Researcher: The target is a cupin type-2 domain-containing protein from Myxococcia, and the site spans its strands and adjoining loops.

Target sequence: MGRAIIMHIDEAPWVRGGPKNEADYPDGGGQLVGDLEKGPWVHVNWLPGGLTAPAHSHDHDEVIYVLEGGFSMGRRKCGPGTVVYLEANTRYGFEVWPEGVRFLNIRQGLARYAEVGKEARNPYEDD

Starting minibinder: MPRPKTPLEQKGDRALRIARRVVEERGGSISLDDAKALLRKVAAKMGFTPAVTDPVFRQYVEYIGKELITPDEAEDAVKNVYYQFI

Here is the predicted structure of the unmutated complex.
């Protein structure tokens, strides 16, 4: 039997770090809506300024909606209102702007990580 | 010129080194229970809670289908936690 989960994001539990406050939570934070094992994966995350994610991929489609601040994907500047849609197994990386970024992230479920450029096998595709 | 790493990135690098070293020092493999505890400990330094680390580890263990965790697999588990939120 299904159900609806309706909440303001301020009510959602913190599963990493805490509210945007670099003195208390210098490494950012993430709030989760729903059941991360059943999907969809729905969370609001914020990251400190200057953080770089090297090129990597996930085994699920992913939607990112930028709420505050931003990040750059290559030469593309992604500020508030930007929608990023990534098909599964698409490699991407980003650099967080100096003011940080806060974004909504939606995936089909927990994703497995694969790092680009290491010649490592992607275990999700091996067999 | 490479830019300086943020504190979170530095913590991530350290978590990878610790995870590998612990397994290597224990003869190259550790039990699932010990690996779960190790993952919880190193991931907590980056602000993650068991609400994230436990499900990620469970899926990872189901994927590899093993009862013992190697150094490479310990690092992979750390990466899988870190990049859920990146």
């Amino acid at each position: 039997m299904g159900r609806a989960i309706i909440m303001h994001i301020d009510e959602a539990p913190w599963v990493r770090g805490g509210p945007k406050n670099e003195a208390d939570y210098p490494d950012g934070g993430g709030q989760l809506v729903g059941d991360l094992e059943k999907g969809p994966w729905v969370h609001v995350n914020w990251l400190p300024g200057g953080l770089t994610a090297p090129a990597h991929s996930h085994d699920h489609d992913e939607v990112i909606y930028v709420l505050e601040g931003g990040f750059s994907m290559g030469r593309r500047k992604c500020g508030p209102g930007t929608v990023v849609y990534l098909e599964a197994n698409t490699r991407y990386g980003f650099e967080v702007w100096p003011e940080g970024v806060r974004f909504l992230n939606i995936r089909q479920g927990l994703a497995r990580y694969a790092e680009v450029g290491k010649e490592a096998r992607n275990p999700y595709e091996d067999d | 010129m490479p830019r300086p790493k943020t504190p979170l990135e530095q913590k991530g690098d350290r978590a990878l080194r610790i995870a590998r070293r612990v397994v290597e020092e224990r003869g190259g493999s550790i039990s699932l229970d010990d690996a779960k505890a190790l993952l919880r400990k190193v991931a907590a330094k980056m602000g993650f809670t068991p609400a994230v680390t436990d499900p990620v580890f469970r899926q990872y263990v189901e994927y590899i289908g093993k009862e013992l965790i190697t150094p490479d697999e310990a690092e992979d588990a750390v990466k899988n936690v870190y990049y859920q939120f990146i």

Modeller: All structures and binding outcomes here are computed, not measured.

Researcher: The first candidate gives the binder phenylalanine in place of Arg3, asparagine in place of Gly47 and leucine in place of Gln59. The originals contact target Thr52, Gly17 and Leu110, respectively. Should these changes enter affinity maturation?

Modeller: No; predicted binding falls sharply, and no reliable complex emerges. Lost hydrogen bonds from the binder's loops may contribute.

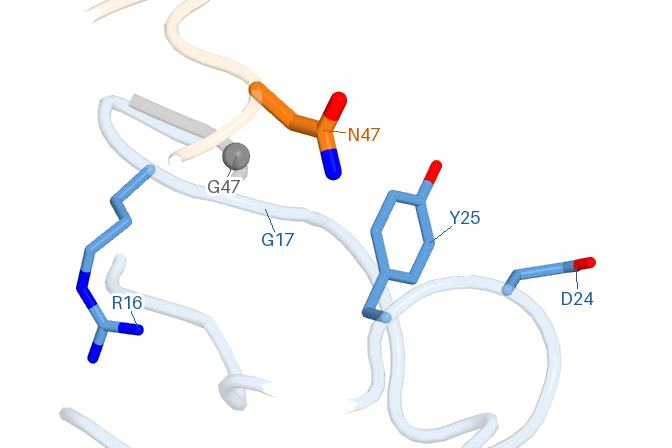
Asparagine (orange, new) in place of Gly47 (gray, old), near target Arg16 and Gly17 (blue). Only one of the repeated predictions is pictured each time, with dashes for its possible hydrogen bonds; the discussion ignores those that don't recur across predictions.

Researcher: Predict the outcome of serine in place of Tyr63, arginine in place of Lys79 and arginine in place of Ile86. The originals meet target Arg112, Glu115 and a hydrophobic patch around Phe94, respectively.

Modeller: Complex formation is predicted to be disfavoured. Positions 63 and 79 lose their contacts, and Arg86 only grazes the patch, which probably suits charge poorly.

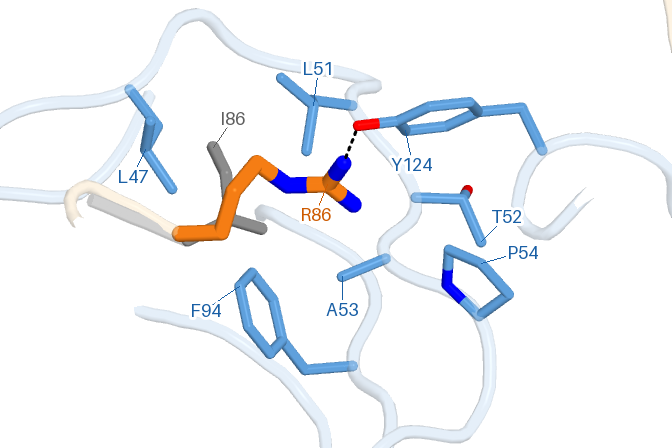
Arginine in place of Ile86, near target Leu47, Ala53 and Phe94.

Researcher: How do threonine in place of Asn80, arginine in place of Tyr82 and tyrosine in place of Phe85 look? In helix 4, Asn80 bonds to target Tyr113, Tyr82 grazes target Leu51, and Phe85 rests against target Trp41 and His43.

Modeller: Poor; modelled binding deteriorates. Thr80 keeps the bond, but Tyr85 loses those aromatic neighbours, perhaps because its hydroxyl fits badly.

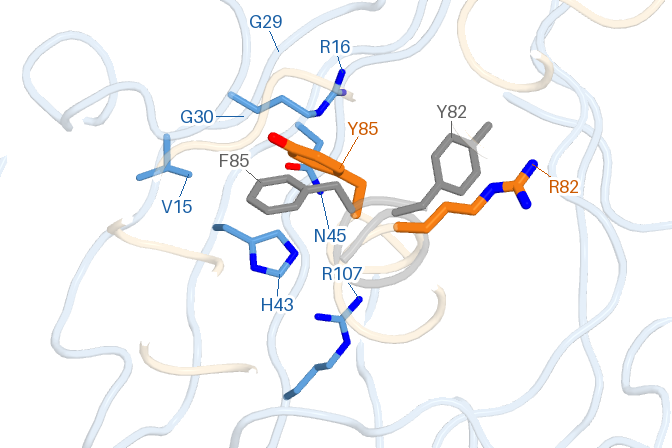
Tyrosine in place of Phe85 and arginine in place of Tyr82, with target Arg16, His43 and Asn45.

Researcher: Any benefit from glutamine in place of Lys11, phenylalanine in place of Gln59 and aspartate in place of Lys79? The lysines pair with target Asp27 and Glu115; Gln59 touches target Leu110.

Modeller: None; they're a large predicted liability, with no dependable placement of the binder. Removing both salt bridges is a plausible cause.

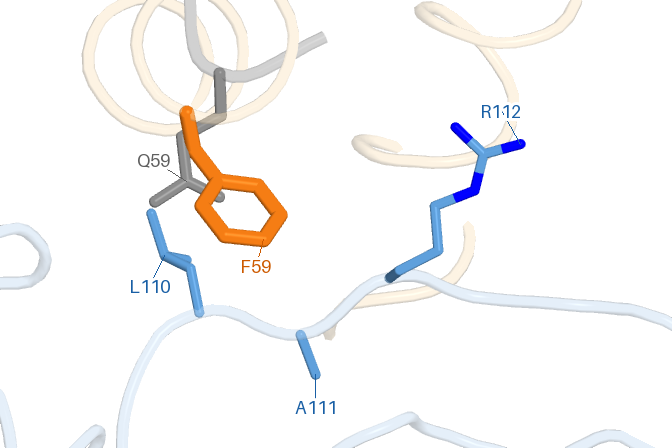
Phenylalanine in place of Gln59, near target Leu110 and Arg112.

Researcher: Should glutamine in place of Asn80, which hydrogen-bonds to target Tyr113's backbone, go forward?

Modeller: Yes; it is predicted to boost binding, so this becomes the current lead. The bond and packing persist, while binder Ile86 loses target Ala53. The longer amide may reach its partner more comfortably.

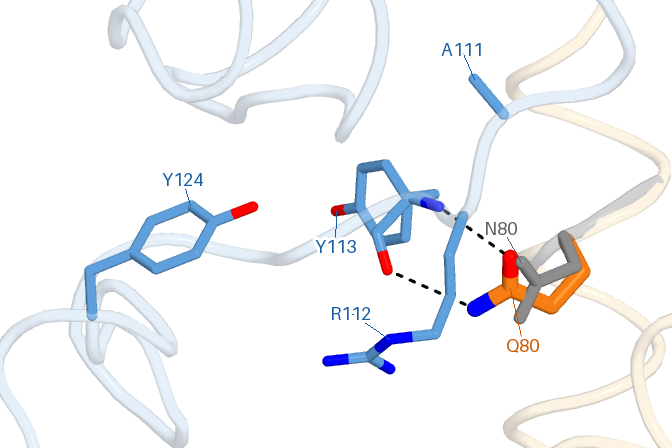
Glutamine in place of Asn80, near target Arg112 and Tyr113.

Researcher: Predict the effect of serine in place of Pro2, a loop residue without a lasting target contact.

Modeller: Complex formation is predicted to be essentially unaffected. Serine finds no partner either, and the current lead stays.

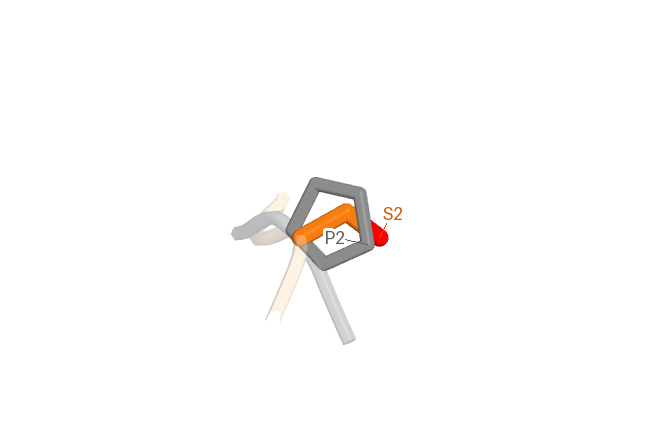
Serine in place of Pro2, with no target residue nearby.

Researcher: How does glutamate in place of Lys11, helix 1's salt bridge to target Asp27, look?

Modeller: Poor; predicted binding weakens. Glutamate only brushes the aspartate, probably because attraction has become repulsion.

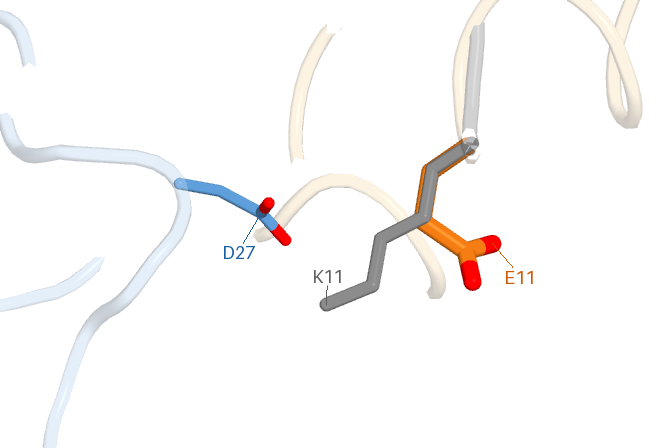
Glutamate in place of Lys11, near target Asp27.

Researcher: Any benefit from alanine in place of Gln84, which touches target Trp41 and Leu110 and hydrogen-bonds to target Arg107 and Ala111?

Modeller: No predicted benefit or harm, and it isn't kept. Alanine retains the Trp41 contact and the backbone bond to Arg107, suggesting glutamine's side-chain bonds are dispensable.

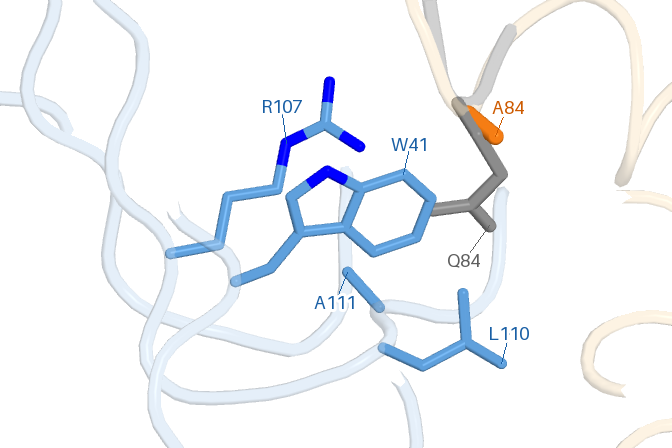
Alanine in place of Gln84, near target Trp41 and Arg107.

Researcher: Should leucine in place of Met46, alanine in place of Pro55 and glycine in place of Tyr83 advance? Met46 grazes target Arg16, Pro55 touches target Glu37, and Tyr83 lies against target Pro54, His56 and Tyr113.

Modeller: Yes; predicted binding improves greatly, and all three join the current lead. Leu46 and Ala55 behave like their predecessors, while Gly83 keeps only a backbone bond to target His58. Binder Ile86 regains target Ala53. Removing the ring may let the binder's tail settle, though no change is isolated.

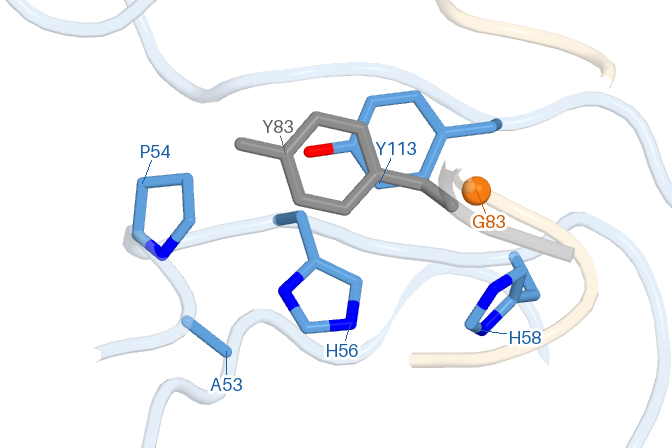
Glycine in place of Tyr83, near target His56, His58 and Tyr113.

Researcher: Predict the result of serine in place of Lys5, isoleucine in place of Leu8 and arginine in place of Ile86. Lys5 lacks a steady partner; Leu8 touches target Asp27, Pro48 and Leu51; Ile86 touches target Ala53, Phe94 and Tyr113.

Modeller: Complex formation is predicted to be strongly disfavoured. Ile8 loses Pro48, and Arg86 leaves Ala53 and Phe94 for target His56 and Tyr92. Lost hydrophobic packing probably contributes.

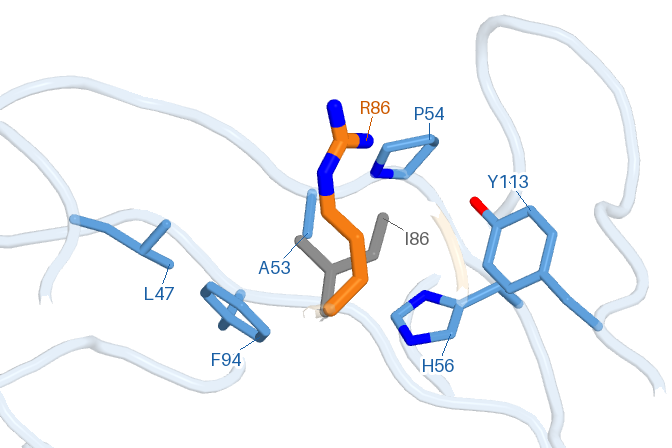
Arginine in place of Ile86, near target His56, Phe94 and Tyr113.

Researcher: How does alanine in place of Leu16 look? That helix 1 leucine has no persistent target contact.

Modeller: Very poor; computed binding drops steeply. Alanine makes none either, but binder Leu8 loses target Asp27 and Pro48. Leu16 may support the fold that positions helix 1.

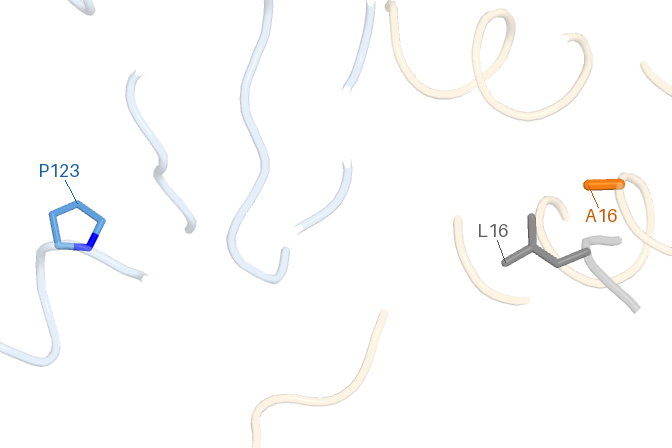
Alanine in place of Leu16, with target Pro123.

Researcher: Any benefit from tyrosine in place of Pro7, which skims target Asp27?

Modeller: None; it's a predicted liability. Tyrosine sits against Asp27, so contacts alone don't explain the decline.

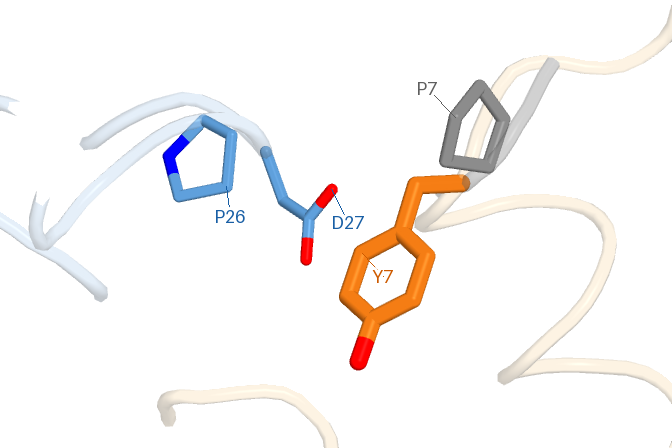
Tyrosine in place of Pro7, near target Pro26 and Asp27.

Researcher: Should methionine in place of Phe48, lysine in place of Ala51 and arginine in place of Phe85 enter maturation? Phe48 touches target Arg16, Ala51 grazes target Leu36, and Phe85 nestles among target Val15, Trp41, His43 and Asn45.

Modeller: No; they are predicted to undermine binding severely, leaving no convincing arrangement. Burying charge in Phe85's niche could be responsible.

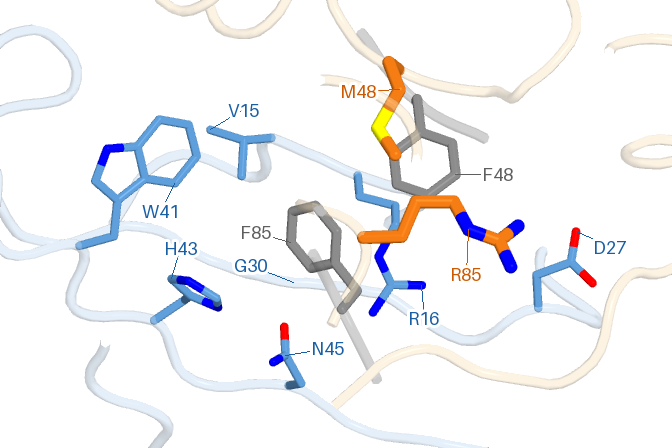
Arginine in place of Phe85 and methionine in place of Phe48, near target Arg16 and Trp41.

Researcher: Predict the outcome of leucine in place of Phe48, arginine in place of Gln59 and leucine in place of Phe85. The phenylalanines sit as just described; Gln59 bonds to target Leu110's backbone.

Modeller: Complex formation is predicted to be disfavoured. Positions 48 and 59 keep their contacts, but Leu85 loses target Val15, Trp41 and His43. That niche seems to need more than hydrophobicity.

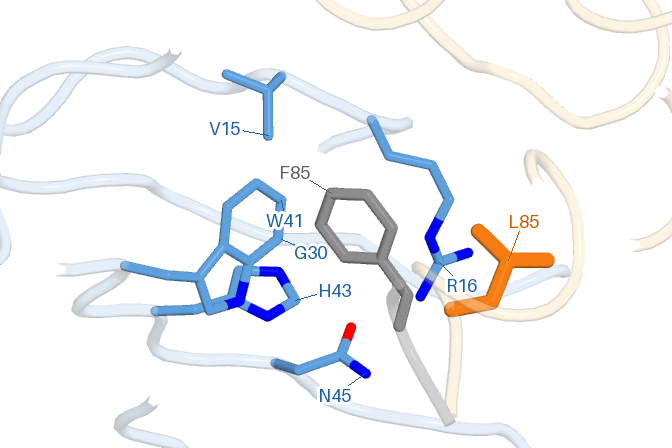
Leucine in place of Phe85, near target Val15, Trp41 and His43.

Researcher: How about glycine in place of Glu9, glutamate in place of Lys11 and proline in place of Gly47? The originals engage target Thr52, Asp27 and Gly17, respectively.

Modeller: Poor; expected binding declines. Pro47 preserves the backbone bond, but the Thr52 bond from position 9 and the Asp27 salt bridge vanish, pointing to helix 1 as the likelier problem.

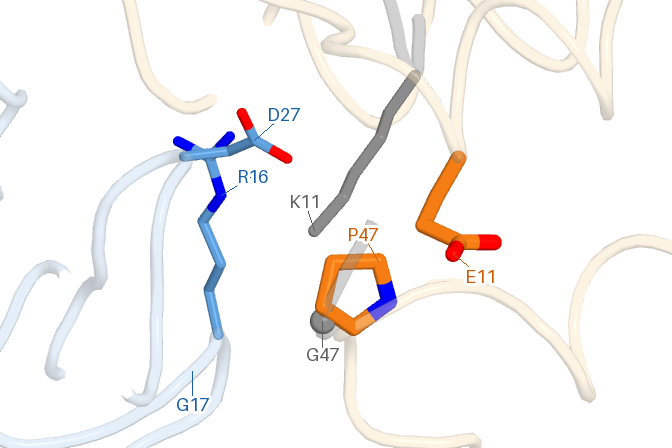
Proline in place of Gly47 and glutamate in place of Lys11, near target Gly17 and Asp27.

Researcher: Any benefit from glutamine in place of Lys5, tryptophan in place of Lys79 and methionine in place of Gln80? Lys5 has no steady partner, Lys79 pairs with target Glu115, and Gln80 bonds to target Tyr113.

Modeller: None; they're a major predicted liability. Trp79 touches target Tyr113 and Val116, and Met80 touches target Arg112, but this packing apparently cannot replace the salt bridge and hydrogen bond.

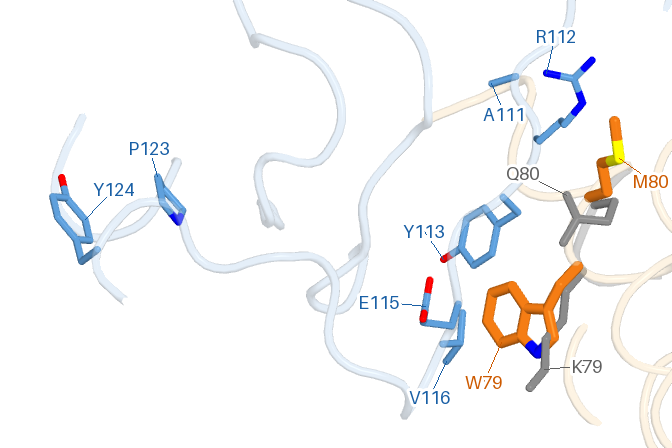
Tryptophan in place of Lys79 and methionine in place of Gln80, near target Tyr113 and Glu115.

Researcher: Should arginine in place of Pro7, glutamate in place of Lys45 and histidine in place of Gln59 advance? Pro7 skims target Asp27, Lys45 makes no lasting contact, and Gln59 bonds to target Leu110.

Modeller: Yes; predicted binding improves, and all three are kept. Arg7 lies against Asp27, Glu45 stays unengaged, and His59 loses the bond but touches target Leu110 and Ala111. Positive charge near the aspartate may help, though the contributions can't be separated.

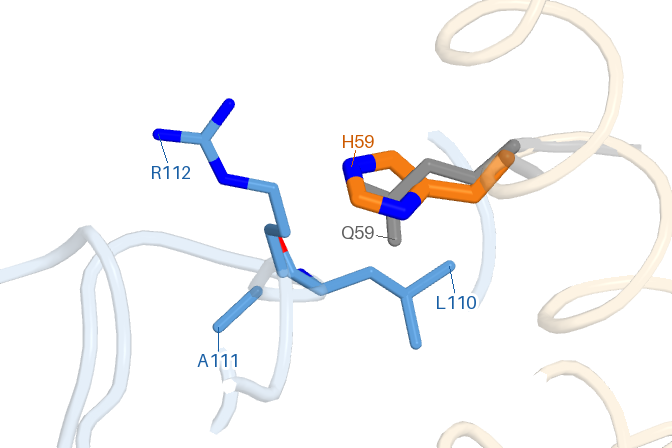
Histidine in place of Gln59, near target Leu110 and Ala111.

Researcher: Which candidate is best overall?

Modeller: That last one, with a confidently modelled interface and far better predicted binding than the start: MPRPKTRLEQKGDRALRIARRVVEERGGSISLDDAKALLRKVAAELGFTPAVTDAVFRHYVEYIGKELITPDEAEDAVKQVYGQFI

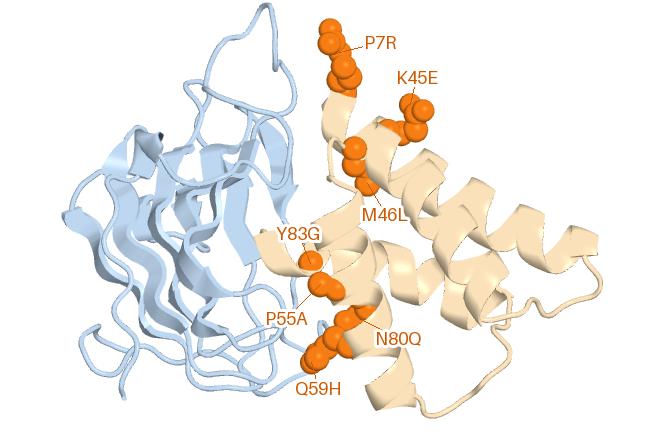
The final complex, with the target pale blue, the binder pale orange and changed side chains as orange spheres.

Researcher: What does this target want from a binder?

Modeller: At the binder's C-terminal end, the predictions favour phenylalanine at 85 against target Trp41 and His43, hydrophobic isoleucine at 86 by target Phe94, lysine at 79 for target Glu115, and glutamine at 80 for target Tyr113's backbone. Position 84 tolerates alanine.

In helix 1, they favour positive Lys11 opposite target Asp27, with Leu8 for packing, Glu9 for hydrogen bonding and Leu16 probably for support. Binder Gly83, Arg7 and His59 look useful, but only as parts of combinations.

They argue against an acid at 11, alanine at 16 and tyrosine at 7. With less certainty, since those changes come in groups, they also disfavour arginine at 85 or 86 and trading the polar contacts at 79 and 80 for nonpolar bulk.